Our target is a tail assembly chaperone from Pseudomonas.

Target sequence: MLVNVETLAQFNEQDFRKMFPNVGFSDTIEAHQVEPLGYTVIEFDDAPALPEGGRLEPGELRREGERVIQAWKVIPPTEKELAGMFERAIQALLNDSAVARGYDSISTAISYAEEPEVERFQKDGIAFRKWRSLVWAYAYEQLAAVTSGDRAQPTVAEFITELPKLELPT

Starting nanobody, numbered sequentially along the chain: EVQLVESGGGLVQPGRSLTLSCAASGFTVSGKFMGWYRQAPGKQRELVAAIDGALFIYADSVKGRFTISRDNAKNSIYLQMNSLRPEDTALYYCARLSWDSLTGKAVWGQGTQVTVSS

Predicted complex (target, then binder):
Amino acid sequence: MLVNVETLAQFNEQDFRKMFPNVGFSDTIEAHQVEPLGYTVIEFDDAPALPEGGRLEPGELRREGERVIQAWKVIPPTEKELAGMFERAIQALLNDSAVARGYDSISTAISYAEEPEVERFQKDGIAFRKWRSLVWAYAYEQLAAVTSGDRAQPTVAEFITELPKLELPT
Amino acid sequence: EVQLVESGGGLVQPGRSLTLSCAASGFTVSGKFMGWYRQAPGKQRELVAAIDGALFIYADSVKGRFTISRDNAKNSIYLQMNSLRPEDTALYYCARLSWDSLTGKAVWGQGTQVTVSS
Repeated sequence: MLVNVETLAQFNEQDFRKMFPNVGFSDTIEAHQVEPLGYTVIEFDDAPALPEGGRLEPGELRREGERVIQAWKVIPPTEKELAGMFERAIQALLNDSAVARGYDSISTAISYAEEPEVERFQKDGIAFRKWRSLVWAYAYEQLAAVTSGDRAQPTVAEFITELPKLELPT
Repeated sequence: EVQLVESGGGLVQPGRSLTLSCAASGFTVSGKFMGWYRQAPGKQRELVAAIDGALFIYADSVKGRFTISRDNAKNSIYLQMNSLRPEDTALYYCARLSWDSLTGKAVWGQGTQVTVSS
């Protein structure tokens, strides 16, 4: 992306070549080739630290002598984006725990809760079903607390460590 | 159009009983993950009781005193509160919960106030 140093007007390389049809440019236009014309190539500030789930957007352009620098703007996640992050982490915990016990998923493990034919599978199914309910009931409690301002938002990792623990039969 | 409406709150003396009702409209309560939550002034909202199929869940602070129940014919859930204490004073909310979403499928009622005072 090329920029007029005085006006900060931006141009892609294709449009810029049309503005100077009698000038020979390399395949990639470099700053030294366009500086005599009053232009340069945009440089970028170092990326700032991001909050969990945040993203970067282009901020304001600024001049520093003959250089033009693109600043960064940090965009925090929306409430919906945050909820999705926590939902995915909770679902992963539930499913990974069931897989570690030998089931295909949390839903498969729970499907045995009312199946008396193999006692071991039924006991596991009851335990997983109880655990899933406890985890989600806790998650709704804490979301309400964060939404009301009664609790500062935790990281995903912190939240996962505080969830109700699975208690399986031996 | 999906709604939960709580009723049955009020002012009661310690040691007395109260029954909260939650009427559902726009869905059937049968087979749903349903709960009662409460929030006292200056405290976080906390789970009181939940029902999920044949599973009953109670907070330790209310176990043995409170009972959640479901009446499919009336499309309602109830919270029977016995041996009430001043620390049970709170706004009580009925909720339909979900196993796969925090915000998109949860339904909350507006709440009913329970005040336990001598």

Every structure and binding effect here is computed, and none has been measured in an experiment.

## Design 1: positions 57 and 102

We begin by changing I to Q at position 57 and L to H at position 102. The binder's I57, in CDR2, rests on target S133 and L134. Its L102, in CDR3, lies against target E87, W136 and A139.

The pair is predicted to weaken binding sharply, so the start remains our incumbent, the best design so far. No reliable pose emerges. Making two hydrophobic contacts polar is a plausible cause, though we cannot separate their effects.

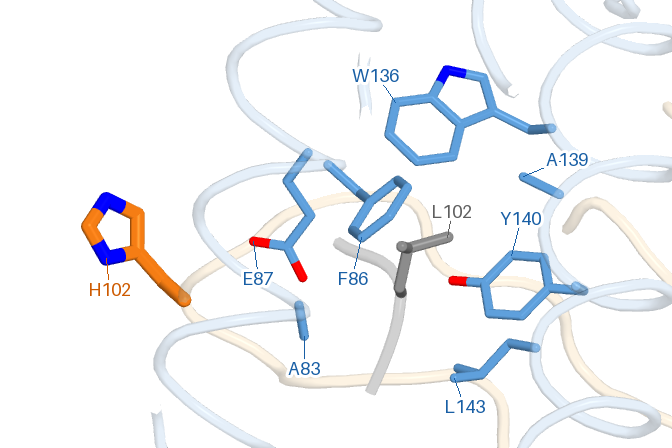
L to H at position 102, overlaid on the earlier pose, with the old side chain gray, the new one orange, and target residues including E87, W136 and A139 blue. The close-ups each come from a single predicted structure, whose polar contacts are dashed; a bond that most other predictions lack is treated as absent in the text.

## Design 2: position 99

Now take W to V at position 99, in CDR3. The tryptophan touches target R132 and W136, with backbone hydrogen bonds to Q91 and W136.

This change is predicted to stabilize the complex, and we carry it forward. Valine keeps the R132 contact and the bond to W136. Nearby, binder L102 gains contact with target Y140, and binder T103 forms hydrogen bonds to target E87. Removing the bulky ring may let the loop settle better.

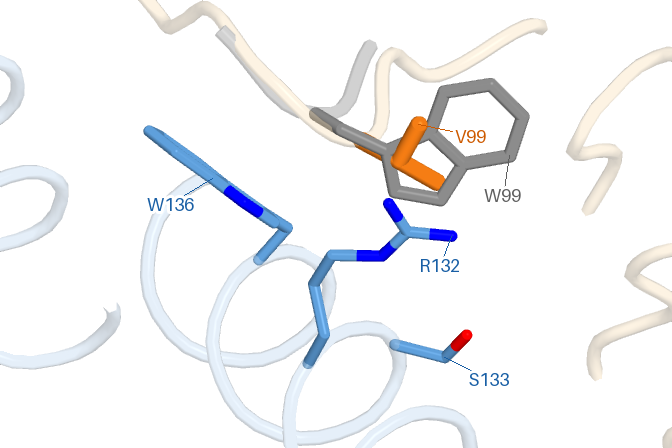
W to V at position 99, beside target R132, S133 and W136.

## Design 3: positions 100 and 102

Next come D to S at position 100 and L to V at position 102. The binder's D100 backbone bonds to target Q91, while L102 nestles among target A83, F86, E87, W136, A139 and Y140.

Together they are predicted to destabilize the complex severely, and the binder cannot be placed with confidence. Valine may be too short for the leucine's pocket, although losing the aspartate could also matter.

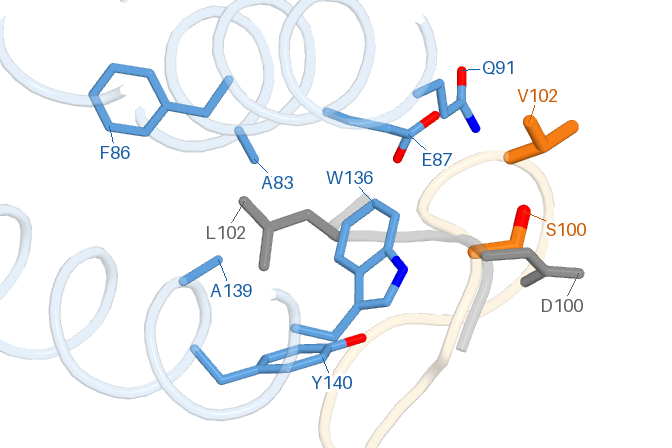
L to V at position 102 and D to S at position 100, overlaid on the earlier pose near target F86, Q91 and W136.

## Design 4: position 103

What about T to F at position 103? This CDR3 threonine touches target A83 and hydrogen-bonds to E87 through both backbone and side chain.

Binding is predicted to weaken. Phenylalanine only grazes those two residues, and binder L102 loses contact with target F86. The ring has no hydrogen-bond donor to offer the glutamate, which probably explains the cost.

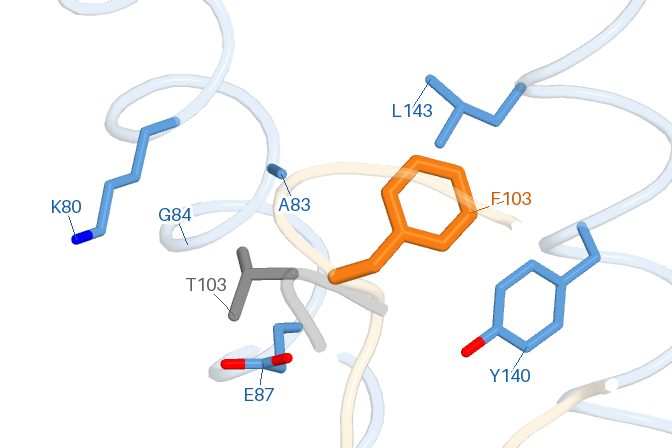
T to F at position 103, near target A83 and E87.

## Design 5: positions 99 and 104

Here we combine V to W at position 99 with G to N at position 104. The valine contacts target R132 and W136, and the glycine has no steady partner.

The combination is predicted to destabilize the complex. Tryptophan keeps the valine's contacts and asparagine finds none, but binder T103 loses its bonds to target E87. That mirrors design 2 and points toward the tryptophan, without clearing the asparagine.

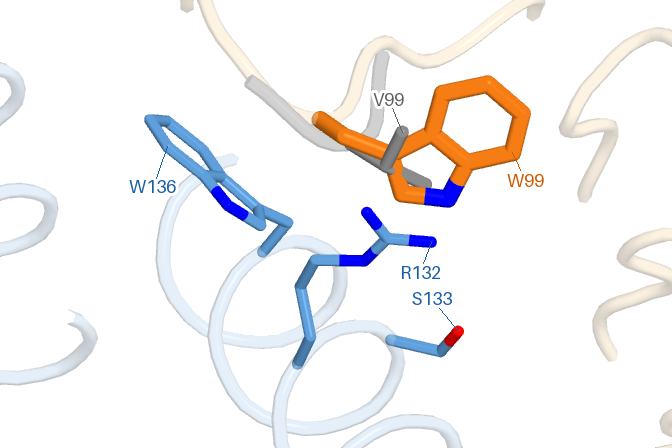
V to W at position 99, beside target R132, S133 and W136.

## Design 6: position 52

Let's move to CDR2, with D to N at position 52. The aspartate hydrogen-bonds to target S133.

This change is predicted to weaken binding. Asparagine keeps the bond, so the local contacts don't explain the result. Farther away, binder L102 loses target F86 and binder T103 loses its bonds to target E87. Perhaps the negative charge helps seat the whole binder.

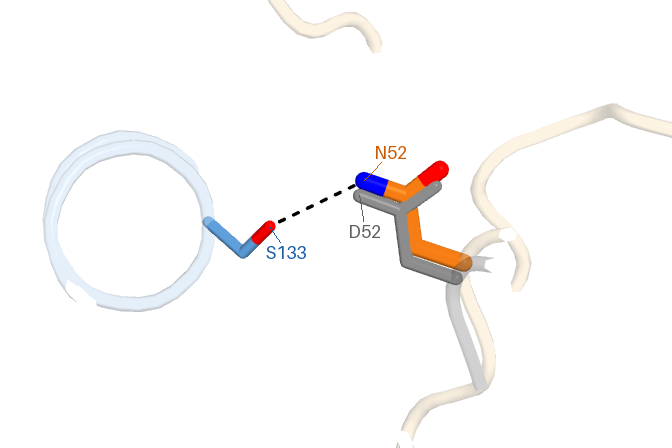
D to N at position 52, beside target S133.

## Design 7: positions 33 and 103

Consider F to I at position 33, in CDR1, with T to S at position 103. The phenylalanine leans on target S133, and the threonine engages target A83 and E87.

Binding is predicted to weaken greatly, and there is no trustworthy pose to inspect. Since serine keeps a hydroxyl, we might suspect the lost aromatic ring, but neither change is tested alone.

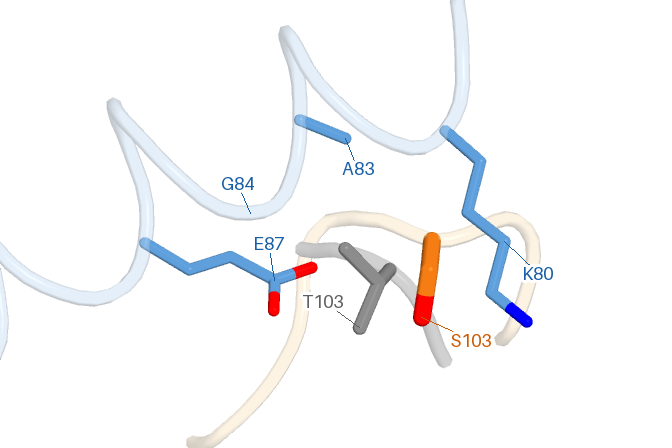
T to S at position 103, near target K80, A83 and E87.

## Design 8: position 106

Back in CDR3, we have A to M at position 106. The alanine's methyl group sits against target Y140.

This one change is predicted to destabilize the complex severely. No dependable pose results, and my inference is that methionine is too long for the space beside the tyrosine.

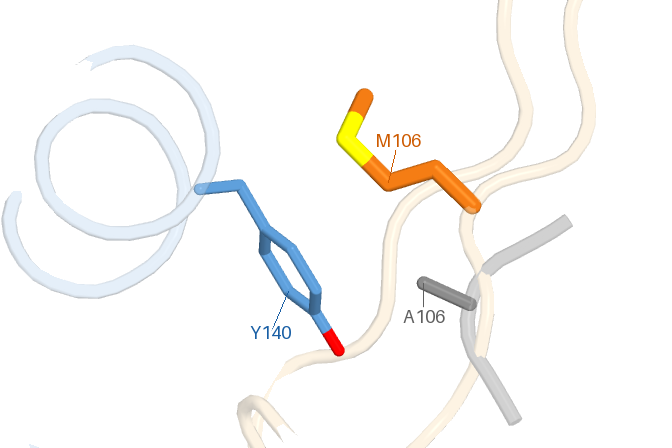
A to M at position 106, beside target Y140.

## Design 9: position 52

Now try D to F at position 52, replacing the aspartate that bonds to target S133.

The substitution is predicted to weaken binding drastically, leaving the pose uncertain. Phenylalanine adds bulk and cannot make that hydrogen bond, which may be why it costs more than asparagine does.

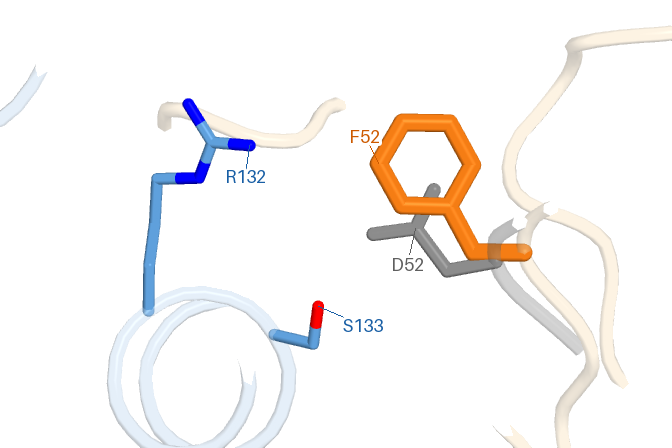
D to F at position 52, overlaid on the earlier pose near target R132 and S133.

## Design 10: positions 98 and 102

This design pairs S to E at position 98 with L to H at position 102. The serine just brushes target W136 and Y140, while the leucine fills the pocket they help line.

The complex is predicted to be strongly destabilized, with no convincing pose. Histidine again seems a poor match for a largely hydrophobic pocket, though the longer, charged glutamate may contribute.

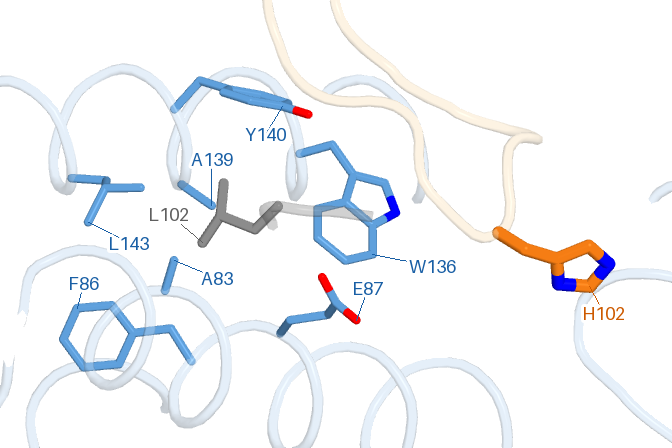
L to H at position 102, overlaid on the earlier pose among target F86, W136 and Y140.

## Design 11: positions 98 and 104

Next we change S to A at position 98 and G to K at position 104. The serine lightly touches target W136 and Y140, and the glycine makes no lasting contact.

These changes are predicted to weaken binding. Alanine keeps the same light touch, the lysine's backbone bonds to target Y140, and binder F33 gains target A137. Those contacts don't account for the loss.

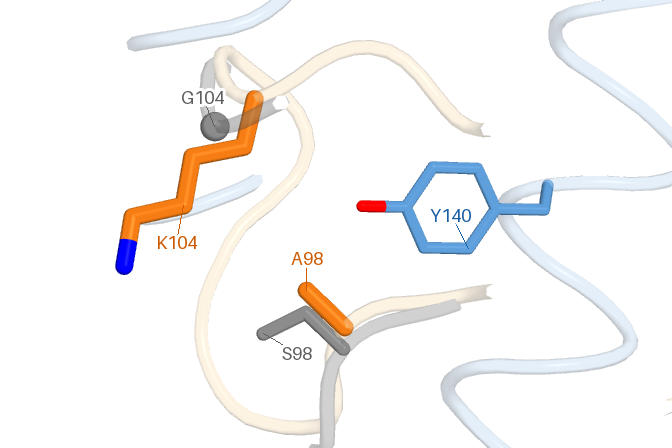
S to A at position 98 and G to K at position 104, near target Y140.

## Design 12: positions 54 and 99

Take A to D at position 54, in CDR2, with V to N at position 99. The alanine has no steady partner, while the valine touches target R132 and bonds through its backbone to W136.

The pair is predicted to strengthen binding, and this becomes the incumbent. Asparagine keeps the valine's contacts, and aspartate makes no steady ones. Binder F33 and D52 gain packing against target A137 and S133, respectively. The binder's S98 backbone bonds to target Y140, though its S101 loses a bond to target E87. The gain seems indirect, and we cannot assign it to either change.

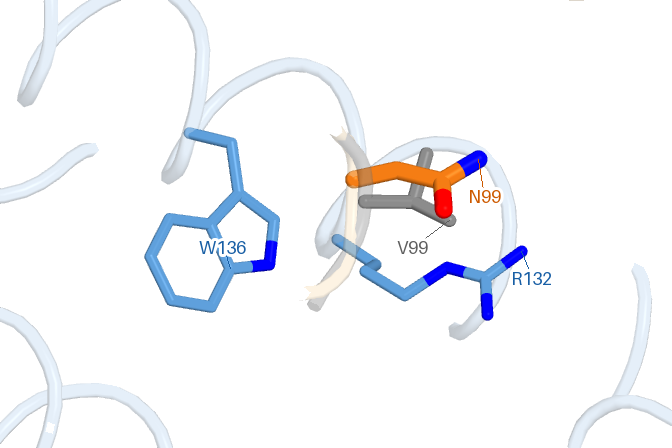
V to N at position 99, beside target R132 and W136.

## Design 13: positions 101 and 102

Here the changes are S to V at position 101 and L to W at position 102. The serine's backbone bonds to target Y140, and the leucine occupies its pocket between the target's helices.

They are predicted to destabilize the complex greatly. Valine only skims target E87, and tryptophan holds E87 but none of the leucine's other partners. Neighboring backbone bonds to target Q91 and E87 also go. The large ring probably fails to fit, though valine may share the blame.

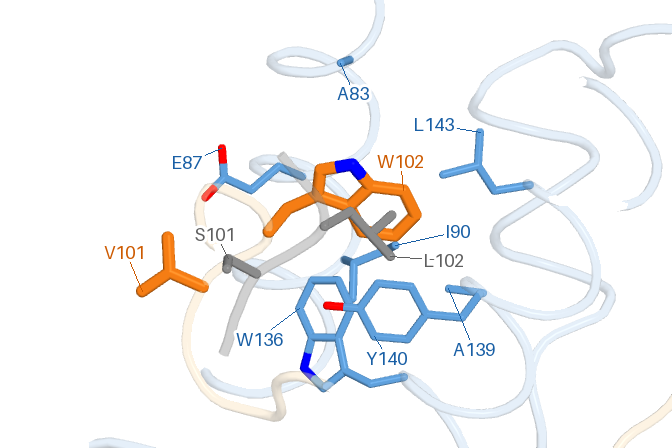
L to W at position 102 and S to V at position 101, near target E87, W136 and Y140.

## Design 14: position 103

What about T to R at position 103? In the incumbent, threonine touches target K80 and hydrogen-bonds to E87.

Binding is predicted to stay about the same, so we keep threonine. Arginine lies along target A83, G84 and E87, retaining the backbone bond to E87 and forming a salt bridge with it. It also approaches target R88, whose positive charge may cancel the benefit.

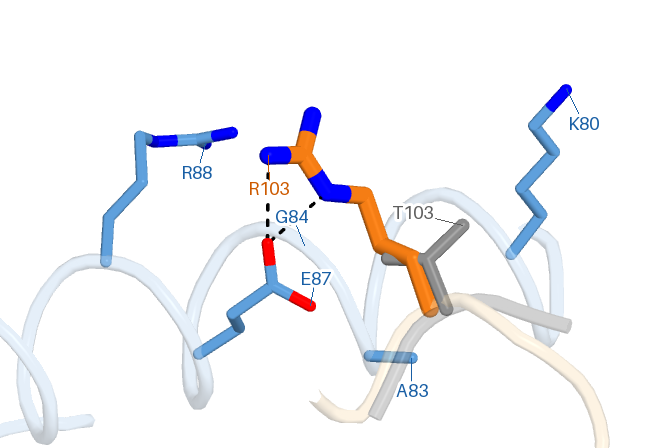
T to R at position 103, near target A83, E87 and R88.

## Design 15: positions 55 and 101

Now consider L to V at position 55, in CDR2, with S to W at position 101. The leucine rests on target K130, and the serine's backbone bonds to target Y140.

This pair is predicted to weaken binding. Valine touches target R129 and K130, and tryptophan spreads over target E87, W136, A139 and L143. However, the serine's bond disappears, binder T103 loses its bonds to E87, and binder D54 nears the like-charged target E114. The added packing apparently cannot repay those polar costs.

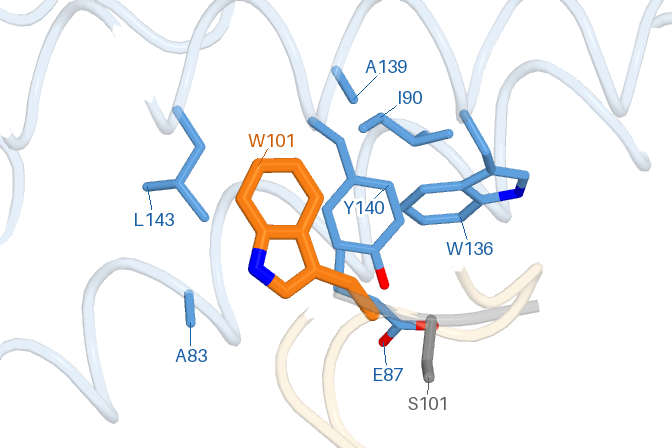
S to W at position 101, among target E87, W136, A139 and L143.

## What the predictions favor

Design 12 is the best of the series, predicted to bind far more strongly than the start. Its net changes are A to D at position 54 and W to N at position 99.

Its sequence: EVQLVESGGGLVQPGRSLTLSCAASGFTVSGKFMGWYRQAPGKQRELVAAIDGDLFIYADSVKGRFTISRDNAKNSIYLQMNSLRPEDTALYYCARLSNDSLTGKAVWGQGTQVTVSS

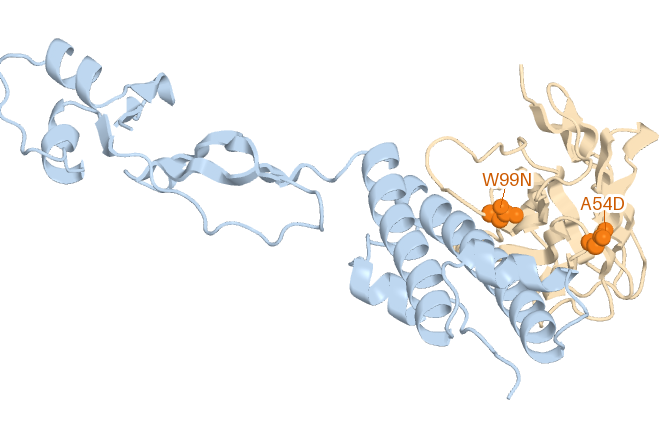
The whole final complex, with the target pale blue, the binder pale orange, and side chains that differ from the start as orange spheres.

So what does this target want? The predictions favor a CDR3 fitted closely against its helices. That means leucine at binder position 102, reaching target F86, W136 and Y140. Designs with histidine, valine or tryptophan there all fare much worse, although each carries a second change. Position 103 suits a hydrogen-bond donor for target E87, such as threonine or arginine. Position 99 favors something smaller than tryptophan, and position 106 a compact alanine.

Outside that loop, the predictions favor aspartate at binder position 52, facing target S133, and less certainly phenylalanine at 33 and isoleucine at 57. The binder's framework also takes part, with Y37 and L47 meeting target A137 and E141, and Q39 bonding to target D150, though these positions go untested.

Above all, the predictions argue against bulky hydrophobic side chains at binder positions 52, 103 and 106, and against trading the hydrogen bonds to target E87 for extra packing.